# Side-chain changes in a minibinder against a bAvd-like protein

The target is a bacterial bAvd-like domain-containing protein: MLLKEKEAYRLWLPIHRDFPKVERFGIGQKIEQSFLDLLELTFASVYLAQEQKILMLSRSIAKLDNLKFFMQLAWESKLIPTEKYAVISGEFENIGQQLGSWRKGLLEKQKTLIP

The starting design is a minibinder of 72 residues: SPYTEREVRLARNAVRAIVRLFENDVKQGVPGGARRLRQAQELYRIAKLSPDLAMRSKKKALAILQEGLDAQ

Predicted complex (target, then binder):
Amino acid sequence: MLLKEKEAYRLWLPIHRDFPKVERFGIGQKIEQSFLDLLELTFASVYLAQEQKILMLSRSIAKLDNLKFFMQLAWESKLIPTEKYAVISGEFENIGQQLGSWRKGLLEKQKTLIP
Amino acid sequence: SPYTEREVRLARNAVRAIVRLFENDVKQGVPGGARRLRQAQELYRIAKLSPDLAMRSKKKALAILQEGLDAQ
Repeated sequence: MLLKEKEAYRLWLPIHRDFPKVERFGIGQKIEQSFLDLLELTFASVYLAQEQKILMLSRSIAKLDNLKFFMQLAWESKLIPTEKYAVISGEFENIGQQLGSWRKGLLEKQKTLIP
Repeated sequence: SPYTEREVRLARNAVRAIVRLFENDVKQGVPGGARRLRQAQELYRIAKLSPDLAMRSKKKALAILQEGLDAQ
């Protein structure tokens, strides 16, 4: 899970570097911070007990959705080439599926422990 | 195949993401969205058939996506 997020971040680094200066420190920095927040939330969830892990994963999913929104806005604003946008968006869909599956698995385990 | 497993995976993921984008366009009522969604869905099916078809389907899906952007 965290490895997929790191891979996506490595795709983002050269995209961010290629932004014009004003946008690099504007929307580019917003995307950068959202990426780091996602990584922090997912990393923190590894060490939590099941109930807190479910809550933290929900926050990670919400942060990913926020990240996808700003990435799309940057692409629509012509800050990101279409091929690079499609590739990183593909990684976001994969990450979202994995976060959702992990959270769902924990919720199902919680149900079998609490009638 | 001249393509790595990673390149093929990323191409298939990109086509899938384009399908998701067009699904949202349909929900938002974007003109032409349903046709583009059907095109992208077919490209995604084809993309899974071989590494070569994954890369060719990615190129075609990107062209469709770029045309939508250029029309804005």

The site is largely helical. At its center lie the target's small residues A86, V87, S89 and G90, bordered by the acidic E7, E83, E91 and E93. Binder helix 1 runs across this center, while helix 3 covers an adjoining patch around target W75 and T82.

All structures are predicted, and each outcome comes from comparing computed assessments of the interface, with nothing measured. Every variant is made from, and judged against, the template: the best design so far, initially the starting one. Changes are always in the binder.

## A14I

A14, on helix 1, rests against target A86 and V87. With isoleucine here, the variant ranks worse than the template. I14 keeps target V87 but trades A86 for E83, and binder R6 and L10 lose their contacts, although binder D70 gains a salt bridge to target K78. The branched side chain probably nudges the helix out of its close fit.

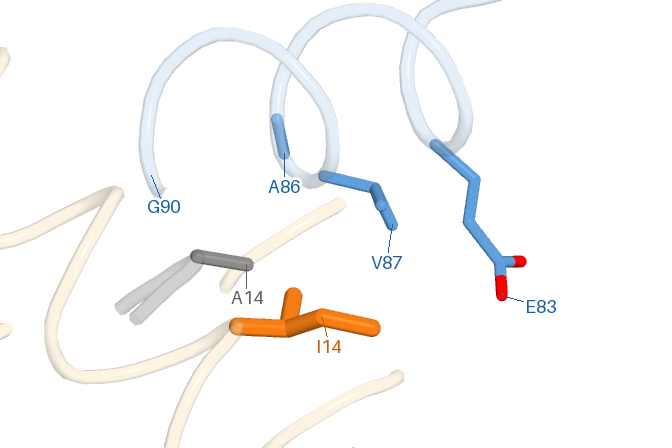
A14I beside target E83, A86, V87 and G90, with the old side chain gray, the new one orange and target residues blue. Only one of the repeated predictions is pictured each time, with dashes for its possible hydrogen bonds; the text follows the consensus of the predictions, so the two can differ.

## I18W

One turn along, I18 also touches target A86. Tryptophan comes out far behind in the prediction. The binder adopts another pose, in which W18 hydrogen-bonds to target S89 and lies against E93. The indole ring seems too large for the original space.

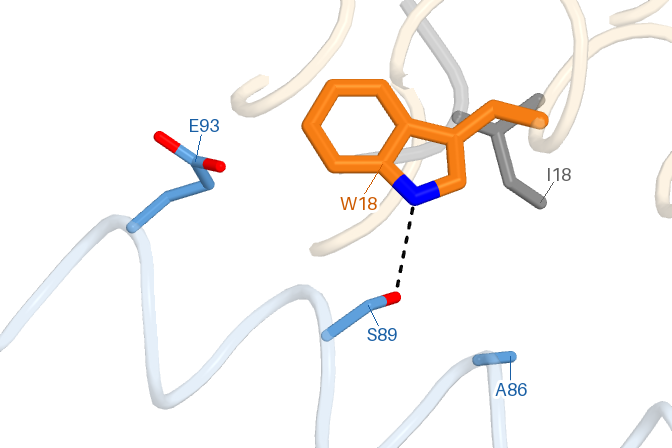
I18W with target A86, S89 and E93.

## A17N

The methyl group of A17 meets target S89. The calculation strongly disfavors asparagine at this position. N17 contacts target G90 instead, and binder R6 and L10 again lose their partners. A larger, polar group is probably hard to bury where the helices approach so closely.

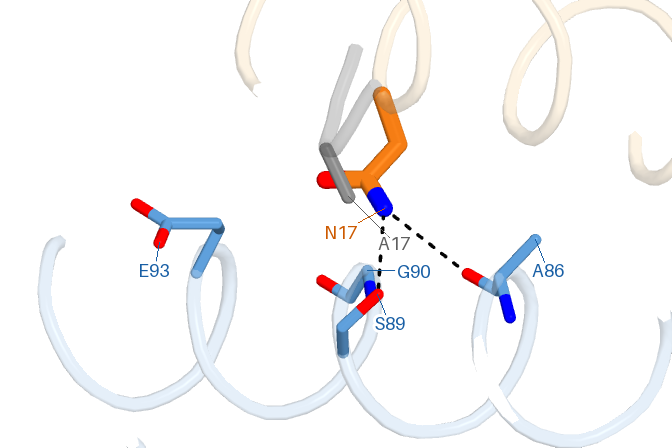
A17N among target A86, S89, G90 and E93.

## R20A

R20 lies along target E93. Shortened to alanine, it gives a variant that ranks worse. A20 only grazes the glutamate; binder L21 picks up target Q72, but R6 and A14 lose target E7 and V87, respectively. A long side chain here may help hold the helix in register.

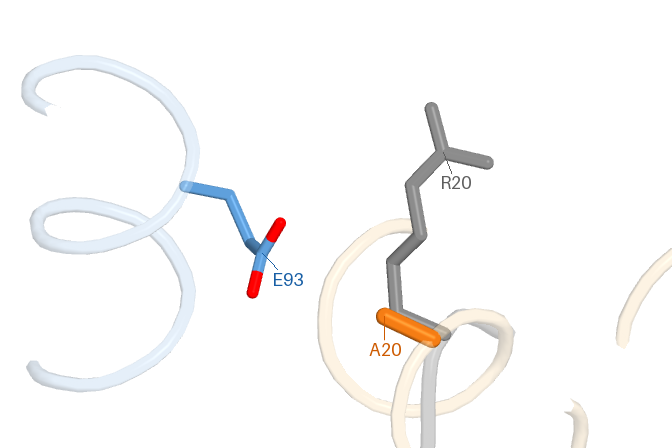
R20A opposite target E93.

## R6E+I64V

R6 forms a salt bridge with target E7, whereas I64, on helix 3, has no lasting contact with the target. The pair ranks far worse. E6 now brings a negative charge near target E7, V64 stays out of the interface, and binder A14 loses target V87. Repulsion is a plausible cause, though an effect of V64 on the binder's fold cannot be excluded.

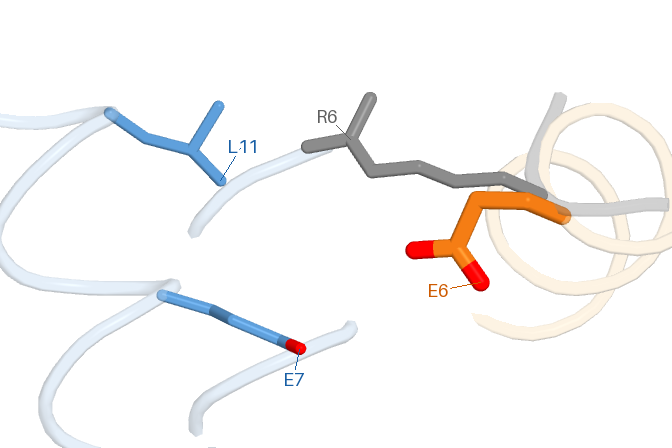
R6E near target E7 and L11.

## R9H+L10K

R9 forms salt bridges with target E7 and E91 while sitting near the like-charged K4; binder L10 leans on target E91. Together the changes come out behind in the prediction. H9 merely brushes target N94, and K10 pairs with target E91. Binder N13 loses its hydrogen bond to that glutamate, and A14 parts from target V87. The new ion pair apparently fails to offset these losses, but neither change is isolated.

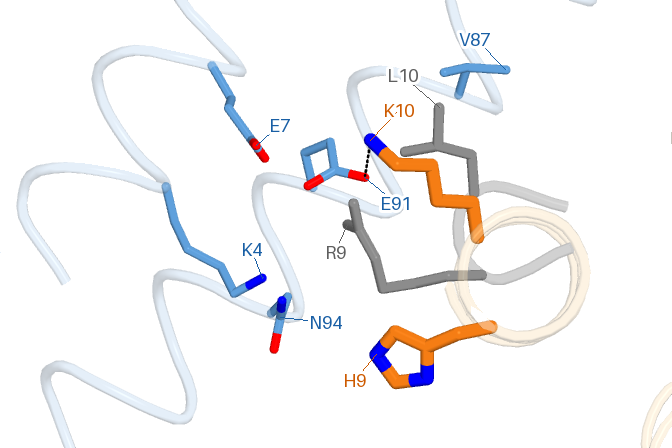
R9H+L10K with target K4, E7, V87, E91 and N94.

## R9Q+Q66L

This variant replaces both R9, the partner of target E7 and E91, and Q66, which hydrogen-bonds to target T82. It is heavily disfavored by the calculation. The binder cannot be placed reliably, so no new contacts can be read. Leucine cannot make the glutamine's side-chain hydrogen bond, which may contribute.

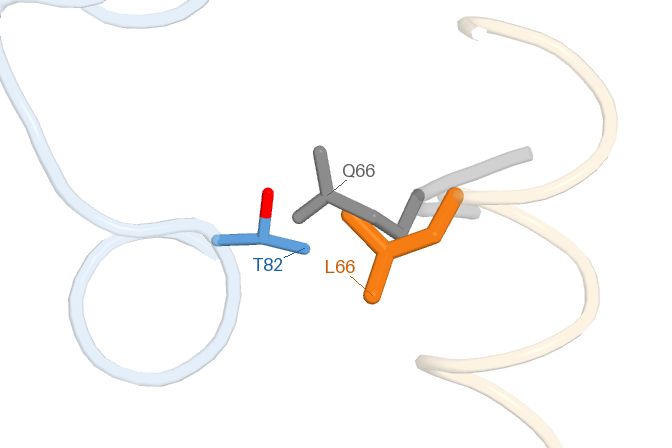
Q66L near target T82, with the variant laid onto the template's pose.

## N13Y+A17V

N13 sits over target G90 and hydrogen-bonds to E91, while binder A17 adjoins target S89. Enlarging both leaves the variant far behind in the prediction. The binder moves to another surface: Y13 touches target Q33 and L36 and hydrogen-bonds to D37 and E40, while V17 meets target L36 and L39. The original site probably lacks room for the combined bulk.

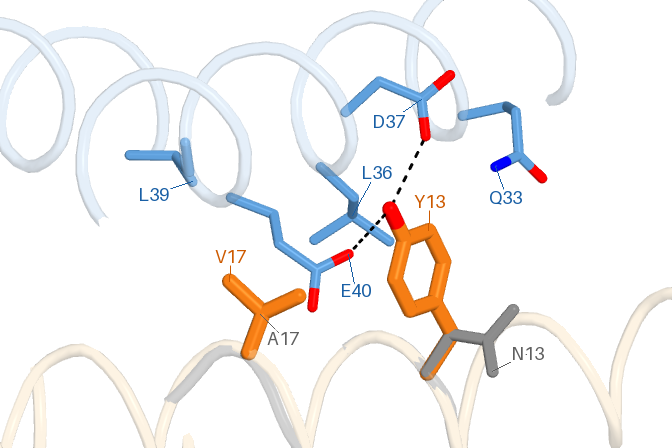
N13Y+A17V with target Q33, L36, D37, L39 and E40, the old binder being laid onto the new pose.

## R9E

Here the charge of R9, between target K4, E7 and E91, is reversed. The variant ranks about level with the template, which is retained. E9 forms a salt bridge with target K4. Binder R6 gains one with target E91 while also nearing K4, and binder L21 reaches target Q72. With both signs of charge on offer, the ion pairs seem able to rearrange, so loss of R9 alone is an unlikely explanation for the earlier paired changes.

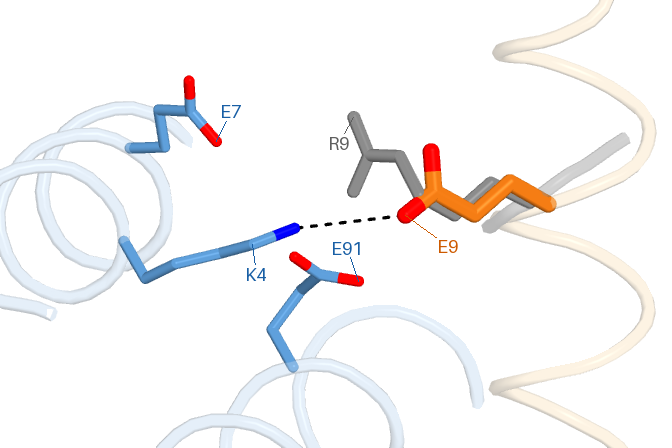
R9E among target K4, E7 and E91.

## L65K

L65, on helix 3, nestles against target W75 and T82. Lysine in its place ranks much worse, and no dependable pose emerges. The likely difficulty is the cost of burying a charge where leucine supplies a nonpolar surface.

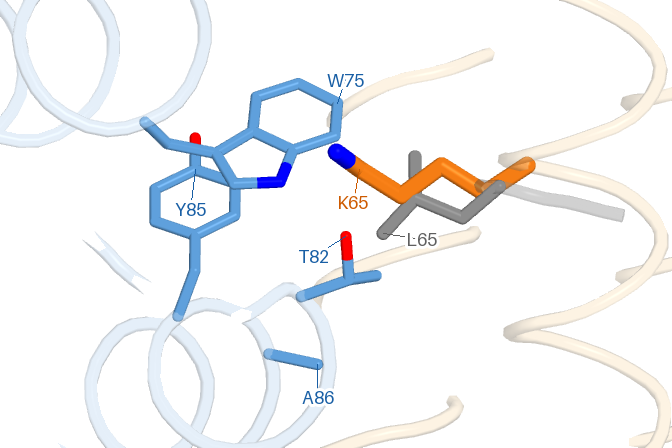
L65K with target W75, T82, Y85 and A86, the variant being superimposed on the template's pose.

## R16K

R16 donates a hydrogen bond to target Q97. Exchanging it for lysine makes little difference to the calculation, and the template stands. K16 has only a glancing contact with that glutamine, suggesting that the arginine's hydrogen bond contributes little.

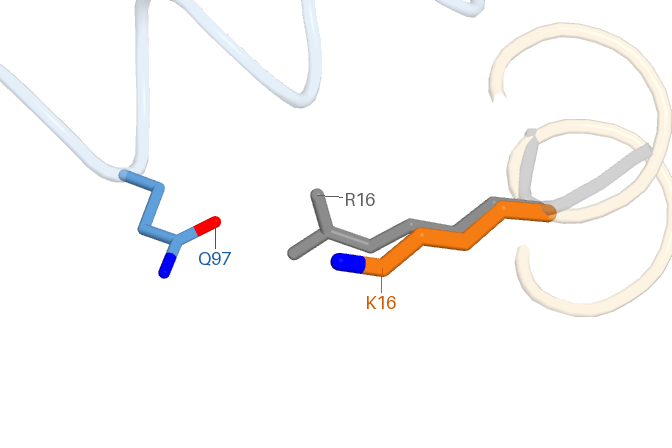
R16K beside target Q97.

## R16N+Q66Y

R16 and Q66 hydrogen-bond to target Q97 and T82, respectively. The variant replacing both comes out far behind in the prediction. N16 scarcely reaches target E93 and Q97, and Y66 touches target T82 without the hydrogen bond. Both variants that replace Q66 fare badly, which suggests this bond matters, though each carries a second change.

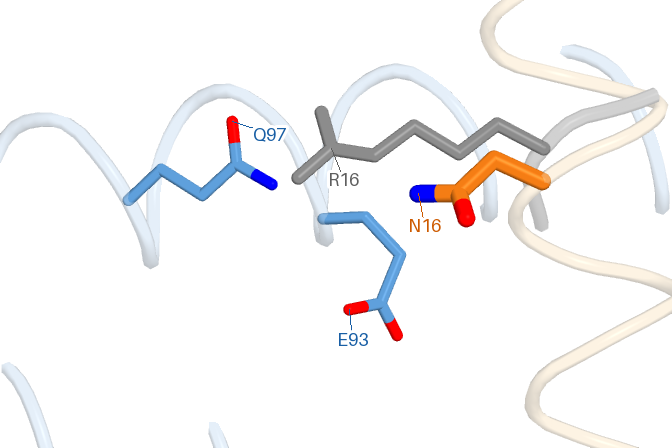
R16N with target E93 and Q97.

## N13S

N13, which covers target G90 and bonds to E91, is now changed alone. Serine is strongly disfavored by the calculation. S13 is left with only a faint contact to target Q72, away from the former partners. It is probably too short to reproduce the asparagine's fit and hydrogen bond.

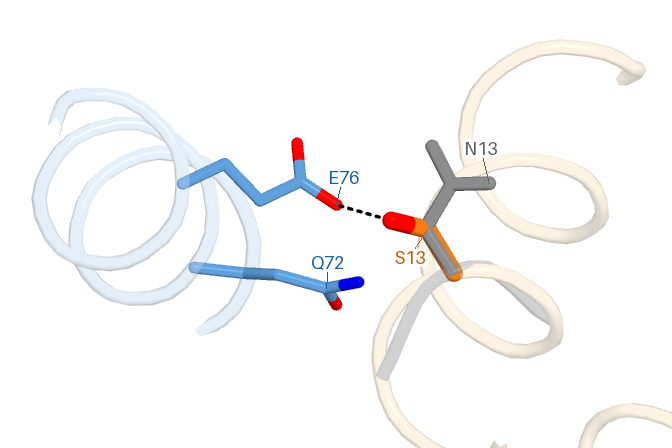
N13S near target Q72 and E76, with the old binder laid onto the new pose.

## R20K

R20, resting on target E93, becomes lysine. The two designs rank about equally, and the template keeps arginine. K20 preserves the contact. Set beside R20A, this suggests that a long, basic side chain suffices, with no special need for the guanidinium group.

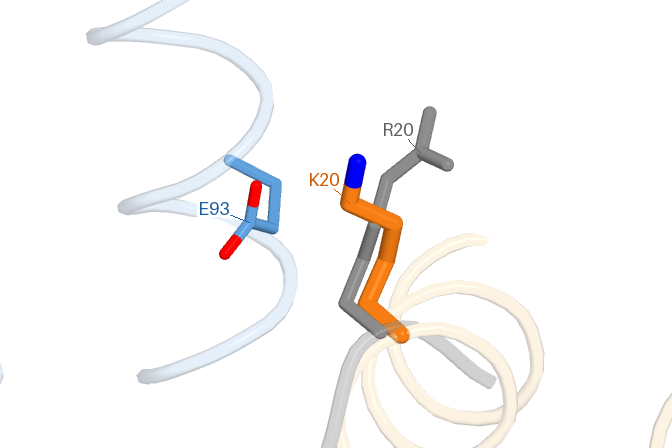
R20K alongside target E93.

## R20V+L65R

R20 contacts target E93, and L65 contacts target W75 and T82. This combination ranks far worse, and its placement is too uncertain to describe. It joins a shorter residue at position 20 to a charge at 65, each resembling a change already disfavored, so both may contribute.

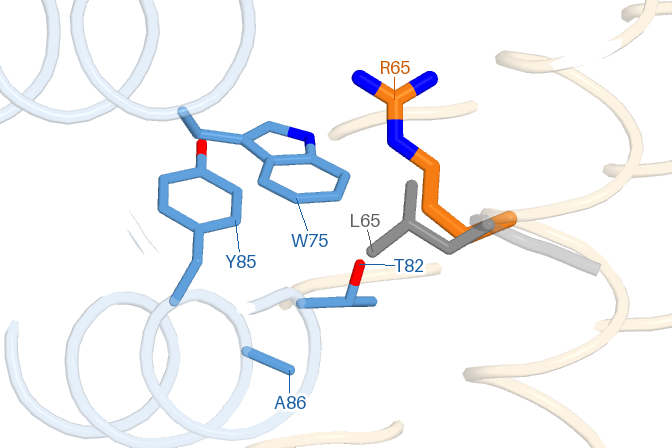
L65R with target W75, T82, Y85 and A86.

## R16Y

R16, the hydrogen-bond partner of target Q97, becomes aromatic. The variant comes out ahead in the prediction and becomes the template. Y16 maintains a hydrogen bond to target Q97 and also lies against E93. Since lysine forgoes the bond at little cost, the added surface contact is the likelier source of the gain.

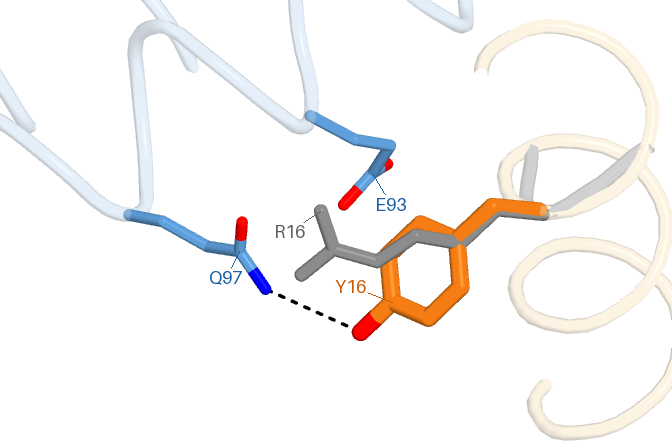
R16Y with target E93 and Q97.

## Q28L+L62V

In the template carrying Y16, Q28 has no persistent target contact, while L62 touches target T82 and E83. The calculation favors this pair, and both changes are carried forward. L28 remains off the interface, V62 keeps the same partners, and binder L21 gains contact with target Y85. The smaller valine may let the binder settle closer, or leucine may steady helix 1; their shares cannot be separated.

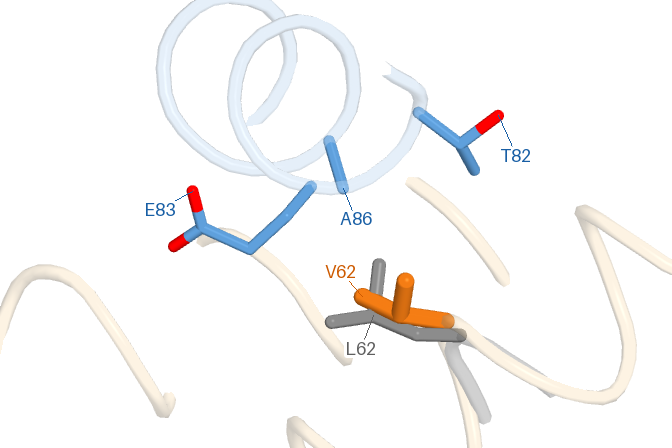
L62V beside target T82, E83 and A86.

## A17I+L69P

A17 meets target S89, and L69 spans target W75, E76 and K78. The variant falls far behind in the prediction, with no trustworthy pose, and neither change is kept. Isoleucine could crowd the center of the site, while proline could distort the end of helix 3.

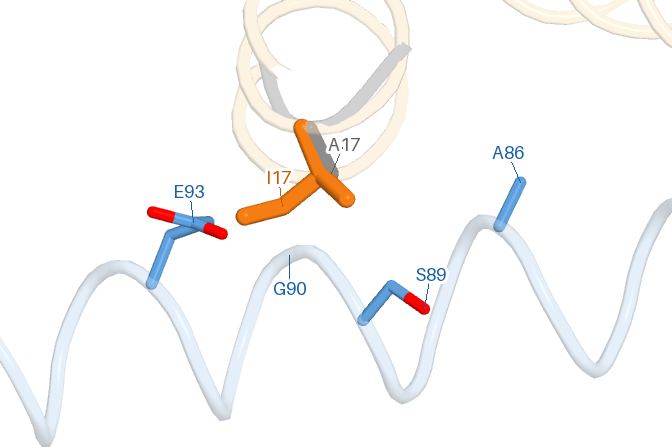
A17I among target A86, S89, G90 and E93, with the variant laid onto the template's pose.

## R16Y+Q28L+L62V and the target's preferences

The best design overall carries R16Y+Q28L+L62V. It ranks far better than the start, and its interface is predicted with confidence.

Its sequence is: SPYTEREVRLARNAVYAIVRLFENDVKLGVPGGARRLRQAQELYRIAKLSPDLAMRSKKKAVAILQEGLDAQ

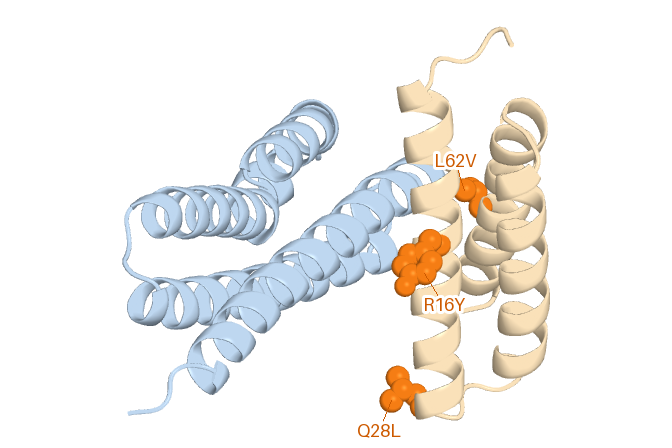
The final complex, with the target pale blue, the binder pale orange and the side chains changed by R16Y+Q28L+L62V as orange spheres.

The predictions favor a close fit of helix 1 over the target's small central residues: alanine at binder positions 14 and 17, isoleucine over tryptophan at 18, and asparagine at 13 to bond with target E91. Larger groups suit the border, with tyrosine at 16 reaching target E93 and Q97, and arginine or lysine at 20 lying along target E93. Position 9 accepts either charge, whereas the case for keeping binder R6 and L10 rests on paired changes.

On helix 3, the predictions favor nonpolar leucine at 65 against target W75, T82 and Y85. Paired changes give more tentative support to binder V62 (together with L28), to Q66 as a hydrogen-bond partner for target T82, and to L69. They argue against added bulk at the center, short side chains at 13 or 20 and a positive charge at 65, and probably also against an acid at 6 facing target E7 or a proline within helix 3.